Researcher: The target is a nuclear transport factor 2 family protein from Bacteroidota: MQKLTLIVFCLLTQFSVALAQKSDLDLVKETVQNYMDGGTYGDTAKMAKVFHPTAFMKFVDVKTGEFRDVPIAKYLEGGKANAGKKSERNTKILNIDITGTAAQAKLELEYPTFKFIDYFNLLKINGEWKVVSKIFFREEKK

The starting minibinder is: NELLRKQYEELIDGALIAMAQNQGIDFSILDQLEEVAEEFLDEYMAENGTATTDELVKLAREVVDYVQENQ

The two are predicted to dock like this:
Amino acid sequence: MQKLTLIVFCLLTQFSVALAQKSDLDLVKETVQNYMDGGTYGDTAKMAKVFHPTAFMKFVDVKTGEFRDVPIAKYLEGGKANAGKKSERNTKILNIDITGTAAQAKLELEYPTFKFIDYFNLLKINGEWKVVSKIFFREEKK
Amino acid sequence: NELLRKQYEELIDGALIAMAQNQGIDFSILDQLEEVAEEFLDEYMAENGTATTDELVKLAREVVDYVQENQ
């Protein structure tokens, strides 16, 4: 009885430790997956979890050369235009690089005739990985 | 007022960019979409005065639909 009780206790503590020890790689992947699914399925709740409130989206309009700087709040609030709308695209994580509480992710969002390449910088804040910057480029296919 | 209109324009622009990124709307026509959006917003405000976030998001959708139907 005492040996069985000790074995069960050890198994329960091992299970608890395993549940609490998602890797930083797994956690960054979850944040990035929420971004991709948030966009693909029009899931505004998932999209809102991705970003730190101070985040930005910046890009250069390749047609005009204009620098654009969009506060994330405007992107997220305007993103309600996509609520519940499924996008026909393929998404892929191309790279994740993690050092301590800082990370980068590179994504591909592929449509039939073009794709977006997104670069995210992330920070681990209060145990959660949040995107603090997004830049991107629209690439023509073919 | 001018400040309010500018805030509405910024939200509409955010919606147009979000649709271009996440719904496959042609990003190369963003300038055209923004020009049409100014016309739609002017008309909307002339008729209604103010707009909610949901109304501005709907307006942005209407702009995209209009431009795509007239290409």

Where does it sit?

Modeller: Its first helix lies along the target helix bearing Lys74, Tyr75 and Asn82, and reaches toward target Arg89 and Tyr111. Its second helix faces the strands carrying Phe59 and Arg68, and its third lies near target Lys80 and Lys85. All structures and binding outcomes here are computed, with no experiment behind them.

Researcher: Binder Thr53, in the third helix, rests against target Glu77. What does Thr53Ser do?

Modeller: Predicted affinity is higher, making this the running best. Serine still touches Glu77, while binder Asp13 gains a salt bridge to target Arg68 and binder Leu30 meets target Phe59. Losing a methyl group may let the binder settle differently, though the local contact doesn't explain the gain.

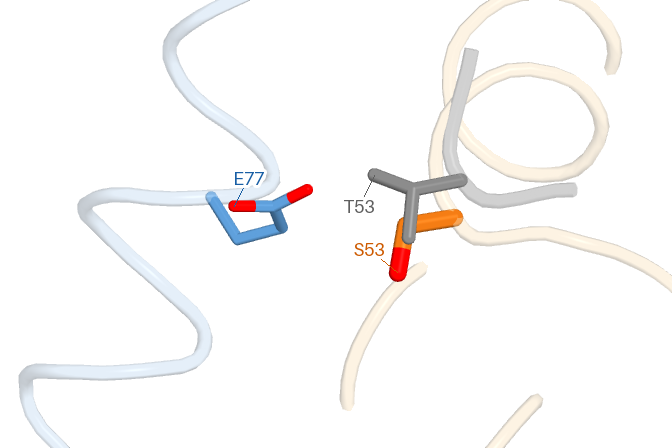
Thr53Ser beside target Glu77, with the old side chain gray, the new one orange and target residues blue. Only one of the repeated predictions is pictured each time, with dashes for its possible hydrogen bonds; the text counts only contacts that most of the models share.

Researcher: What about Ala18Gln/Asp31Lys? Ala18, in the first helix, touches target Tyr75 and makes a backbone hydrogen bond to Asn82. Asp31, in the second, sits near the like charges of target Asp61 and Glu66.

Modeller: The pair lowers predicted affinity. Gln18 adds hydrogen bonds to target Tyr75 and Asn82 and reaches Gly78 and Gly79, while Lys31 pairs with Glu66. However, the binder's Asp13 salt bridge and Gln23's backbone bond to target Tyr111 disappear. The new contacts may not repay those losses, but neither mutation can be singled out.

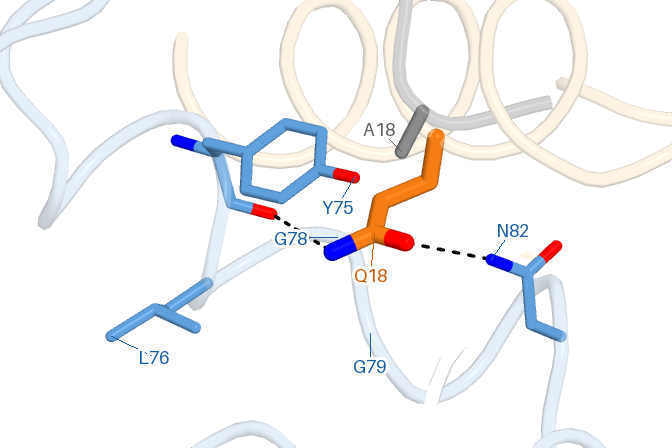
Ala18Gln with target Tyr75, Gly78, Gly79 and Asn82.

Researcher: Binder Asn22 lies against target Gly39, hydrogen-bonds to Tyr75 and Arg89, and makes backbone bonds to Ser87 and Tyr111. How does Asn22Thr fare?

Modeller: Predicted affinity is much lower, and no reliable bound arrangement emerges. Threonine is shorter, branched and lacks the amide, so it probably cannot sustain that network.

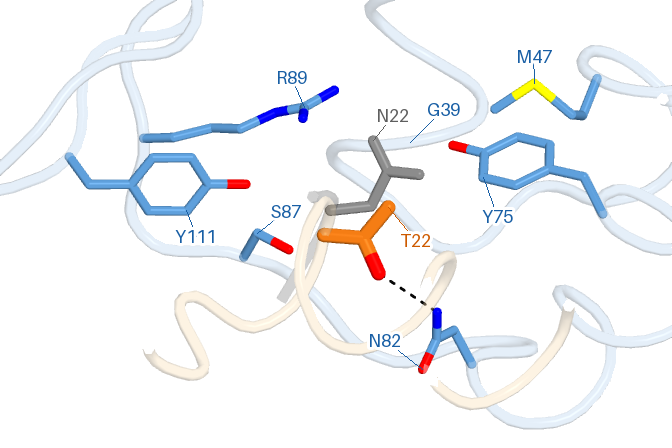
Asn22Thr amid target Gly39, Tyr75, Ser87, Arg89 and Tyr111.

Researcher: Take Ala18Glu/Asp31Met, again replacing the alanine on target Tyr75 and the aspartate near Asp61 and Glu66.

Modeller: Predicted affinity is about the same, so the running best stands. Glu18 touches target Tyr75 and Gly79 and hydrogen-bonds to Asn82, while Met31 finds no lasting partner. Salt bridges form to target Lys74, but contacts with Phe59 and Ala81 are lost, so the changes may cancel.

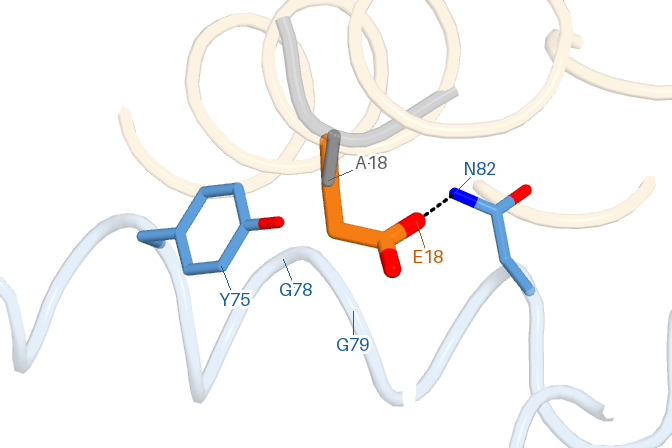
Ala18Glu with target Tyr75, Gly79 and Asn82.

Researcher: Binder Glu10, in the first helix, leans on target Lys74. What happens with Glu10Trp?

Modeller: There is little change in predicted affinity, and it isn't kept. Tryptophan spreads over target Ala73, Lys74 and Glu77, but binder Ile17 loses Met57, Phe59 and Tyr75. Packing gained in one place seems to be paid for in another.

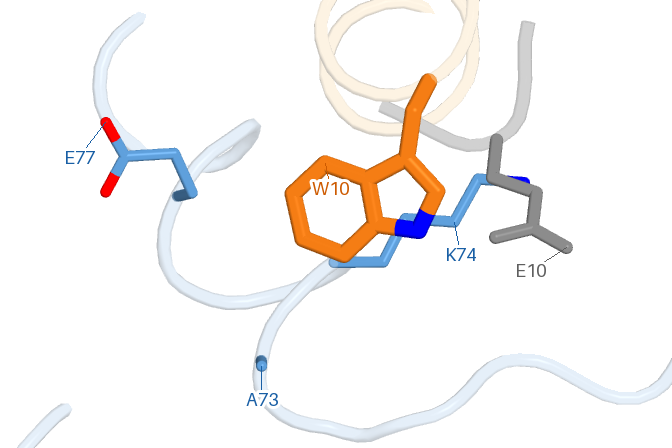
Glu10Trp against target Ala73, Lys74 and Glu77.

Researcher: And Asp31Ala alone, removing the charge near target Asp61 and Glu66?

Modeller: Predicted affinity holds roughly level, so Asp31 stays. Alanine only grazes target Thr64. The repulsion probably costs little, perhaps because water screens it.

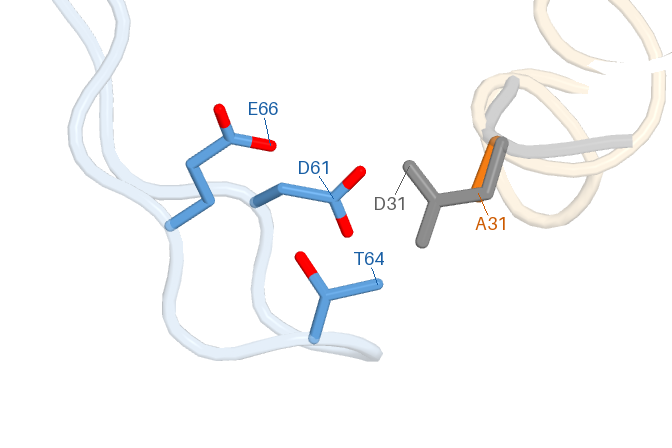
Asp31Ala near target Asp61, Thr64 and Glu66.

Researcher: Ser28Asp/Leu30Glu alters the second helix. Ser28 just brushes target Lys63 and Arg138, and Leu30 sits on Phe59.

Modeller: This design has higher predicted affinity and becomes the running best. Neither new side chain holds a steady contact, though binder Glu10 and Asp13 now form salt bridges with target Lys74, and Ile17 trades Phe59 and Tyr75 for Val70. Extra negative charge may suit the nearby lysines and arginines, but the contacts don't show which mutation matters.

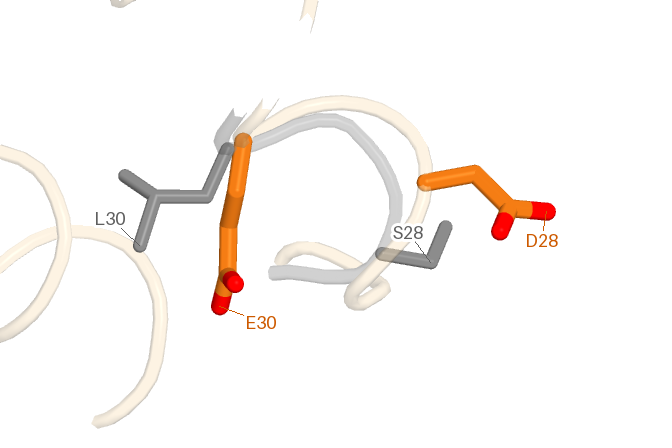
Ser28Asp/Leu30Glu, with the old binder laid onto the new pose and no target residue close enough to draw.

Researcher: Consider Leu11Ala/Asn22Gly in the first helix. Leu11 touches target Glu77, and Asn22 now engages Gly39, Tyr75, Ser87 and Tyr111.

Modeller: Predicted affinity falls sharply. Ala11 has no stable contact, and Gly22 keeps only the backbone bond to target Ser87. Binder Gln23 also loses its hydrogen bond to target Lys85. Given the threonine result, losing the asparagine is a likely cause, although Leu11Ala may contribute.

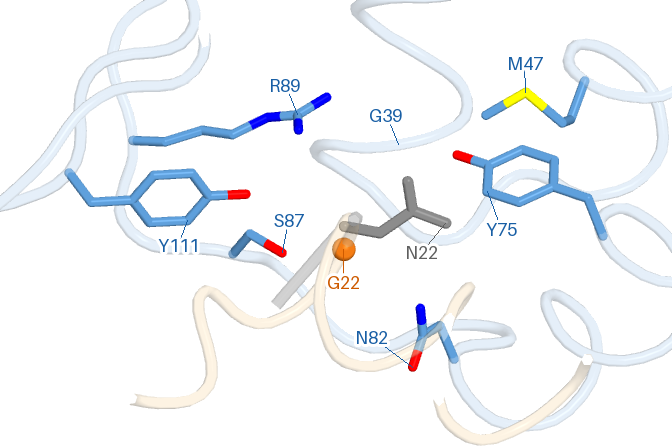
Asn22Gly amid target Gly39, Tyr75, Ser87 and Tyr111.

Researcher: Binder Gln68, late in the third helix, hydrogen-bonds to target Lys85. What comes of Gln68Asp?

Modeller: Predicted affinity rises, and the mutation joins the running best. Asp68 forms a salt bridge with Lys85, and a carboxylate plausibly suits that lysine better than a neutral amide does. Binder Glu30 also pairs with target Arg68, and Ile17 and Phe27 gain contacts with target Tyr75 and Phe59 respectively, though binder Asp26 loses its bridge to Arg138.

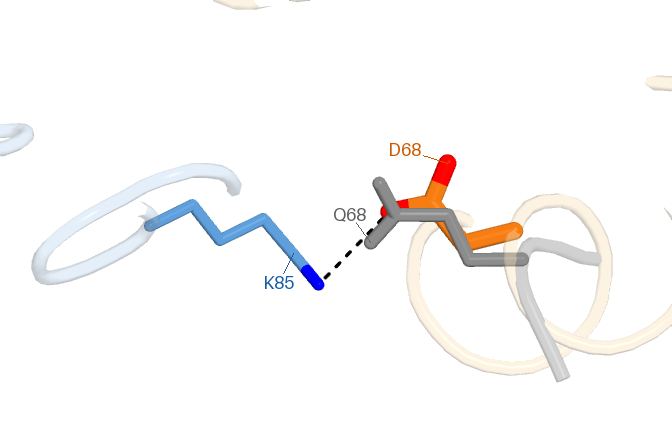
Gln68Asp beside target Lys85.

Researcher: What does Ala18Gln do by itself? Here the alanine nestles against target Tyr75 and Asn82.

Modeller: It gives much lower predicted affinity. Glutamine touches target Tyr75, Gly78 and Gly79 without hydrogen bonding, and binder Glu30's salt bridge is lost. An unsatisfied amide in a close fit may be costly. Size alone is a doubtful explanation, since glutamate was tolerated alongside Asp31Met in an earlier design.

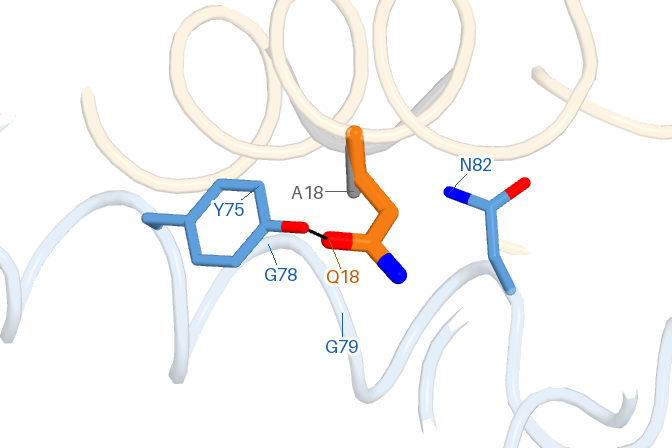
Ala18Gln against target Tyr75, Gly78 and Gly79.

Researcher: Binder Gly24, in the loop after the first helix, makes only glancing contact with target Tyr111, Phe114 and Arg138. How about Gly24Thr?

Modeller: Predicted affinity drops a long way. Threonine scarcely reaches Tyr111 and Phe114, while binder Asn22 loses its backbone bond to Tyr111 and Gln23 its bond to target Lys85. Glycine can adopt backbone angles that other residues resist, and this turn may need them.

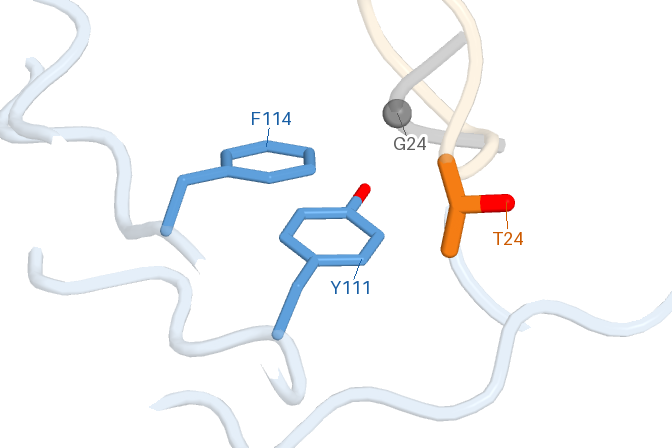
Gly24Thr near target Tyr111 and Phe114.

Researcher: Ala15Gly shortens a first-helix residue that rests on target Gly78 and makes a backbone hydrogen bond to Asn82.

Modeller: The result is far lower predicted affinity. The backbone bond survives but the Gly78 contact goes, as do the second helix's contacts with target Phe59 and Arg68. The methyl group probably fills the space over Gly78, and glycine also tends to destabilize helices.

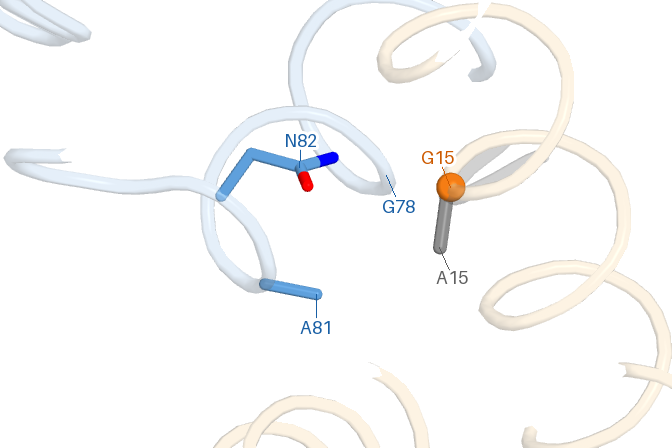
Ala15Gly with target Gly78, Ala81 and Asn82.

Researcher: What about Gly24Glu, at the loop glycine that skims target Tyr111, Phe114 and Arg138?

Modeller: Predicted affinity is lower. Glutamate lies against Tyr111, Pro112 and Phe114, and binder Asn22 gains a hydrogen bond to target Arg89. Yet Asn22's backbone bond to Tyr111 breaks again, which suggests a disturbed turn.

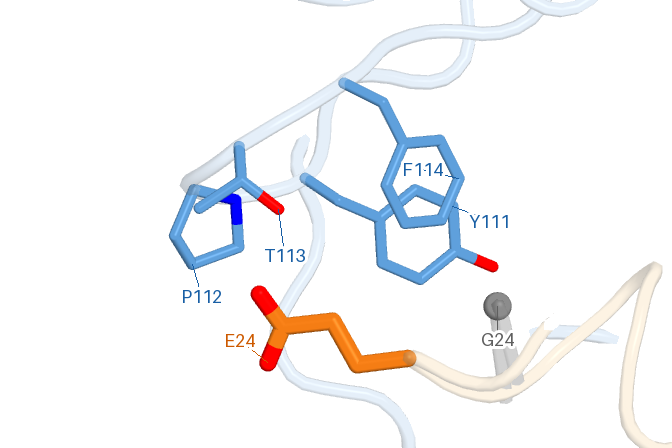
Gly24Glu against target Tyr111, Pro112 and Phe114.

Researcher: Binder Ala60, in the third helix, is only lightly in touch with target Ala81. What is the effect of Ala60Tyr?

Modeller: A large fall in predicted affinity. Tyrosine presses on Ala81 and a few contacts appear elsewhere, but binder Ile17 loses target Tyr75, Phe27 loses Phe59, and Asp26 loses a salt bridge to Lys63. The ring may push the binder out of its previous fit.

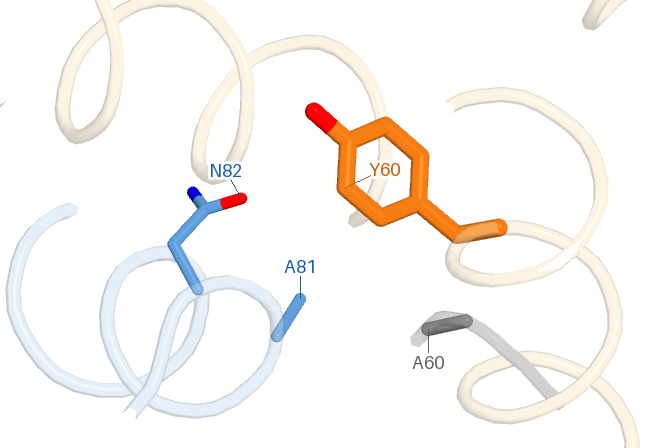
Ala60Tyr beside target Ala81 and Asn82.

Researcher: Glu30Leu/Asp68Ser replaces the binder's salt-bridge partners for target Arg68 and Lys85, respectively.

Modeller: Predicted affinity comes out much lower. Leu30 makes only faint contact with target Phe59 and Arg68, Ser68 has no steady partner, and both bridges to target Lys74 vanish too. This supports a role for charge pairing, without showing how the loss divides between the mutations.

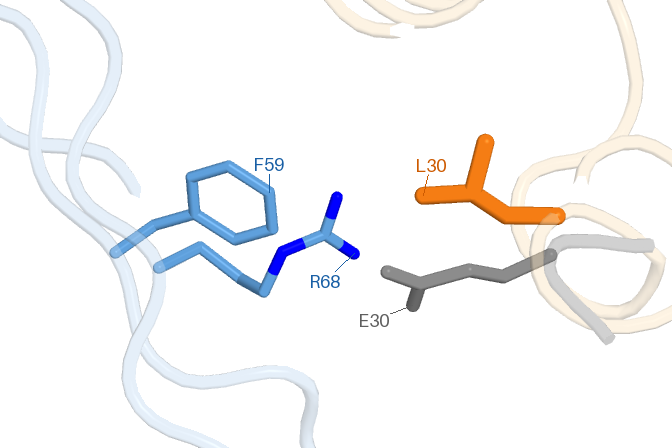
Glu30Leu near target Phe59 and Arg68, with the old binder laid onto the new pose.

Researcher: And Gly24Trp, where the glycine just reaches target Tyr111, Phe114 and Arg138?

Modeller: Predicted affinity is far lower. Tryptophan covers Tyr111, Pro112 and Phe114, but binder Glu30's salt bridge goes, along with Asn22's backbone bond to Tyr111. Three very different replacements all break that bond, so the loop's shape probably matters more than added surface.

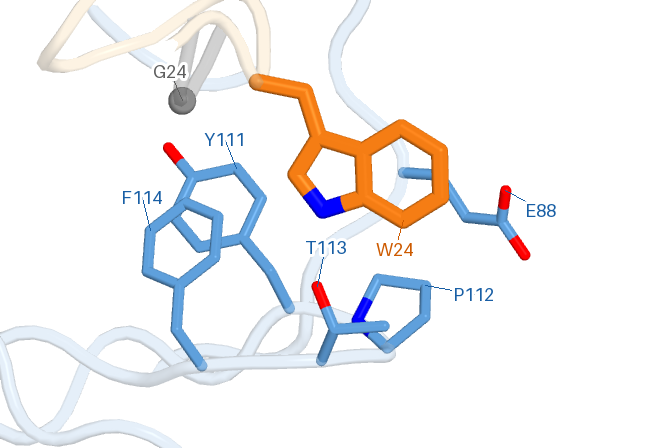
Gly24Trp against target Tyr111, Pro112 and Phe114.

Researcher: How does Leu16Trp/Phe27Met compare? Leu16, in the first helix, has no regular target contact, while Phe27, in the second, sits on target Phe59.

Modeller: It lowers predicted affinity. Trp16 reaches target Arg68, and Met27 still touches Phe59. Methionine may match that ring less well, or tryptophan may crowd the arginine, but the contacts don't settle it.

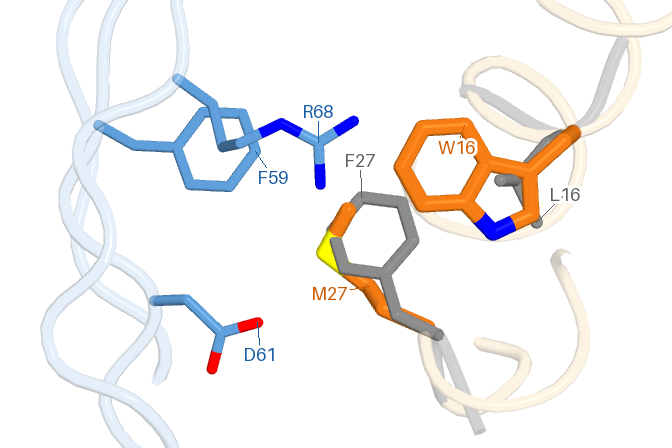
Leu16Trp/Phe27Met with target Phe59, Asp61 and Arg68.

Researcher: Which design is best overall?

Modeller: The one carrying Ser28Asp/Leu30Glu/Thr53Ser/Gln68Asp. Its predicted affinity is much higher than the starting binder's, and its interface is modelled with confidence. Its sequence is: NELLRKQYEELIDGALIAMAQNQGIDFDIEDQLEEVAEEFLDEYMAENGTATSDELVKLAREVVDYVDENQ

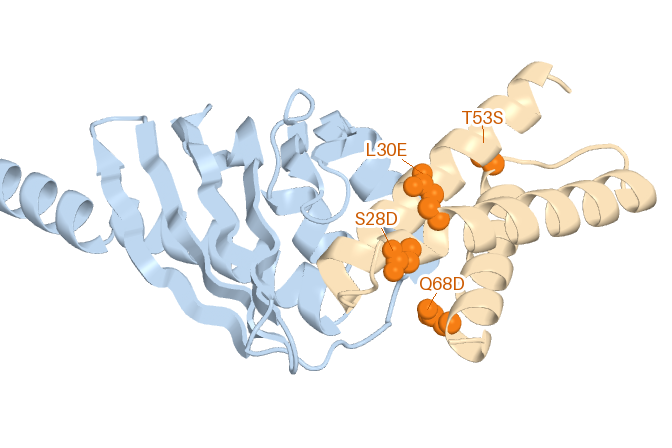
The final complex, with the target pale blue, the binder pale orange and side chains that differ from the start as orange spheres.

Researcher: So what does this target want from a binder?

Modeller: The predictions favor a first helix that fits closely, with Ala15 over target Gly78, Ala18 against Tyr75 and Asn82, and Asn22 bonding to Tyr75, Ser87 and Tyr111, followed by a glycine turn at 24. Binder Ile17 and Phe27 supply hydrophobic packing on target Met57, Tyr75 and Phe59, and Gln21 bonds to target Arg89, Tyr111 and Lys134, though none of these three was changed alone.

Around that core, they favor acidic side chains facing the target's positive charges: binder Glu10 and Asp13 for Lys74, Asp26 and Asp28 for Lys63, Glu30 for Arg68, and Asp65 and Asp68 for Lys85. Serine is preferred to threonine at binder position 53, while 31 appears tolerant and 10 accepts tryptophan without benefit. The predictions argue against replacing binder Asn22 or Gly24, glycine at 15, glutamine at 18, a bulky ring at 60, and stripping the charges from 30 and 68 together.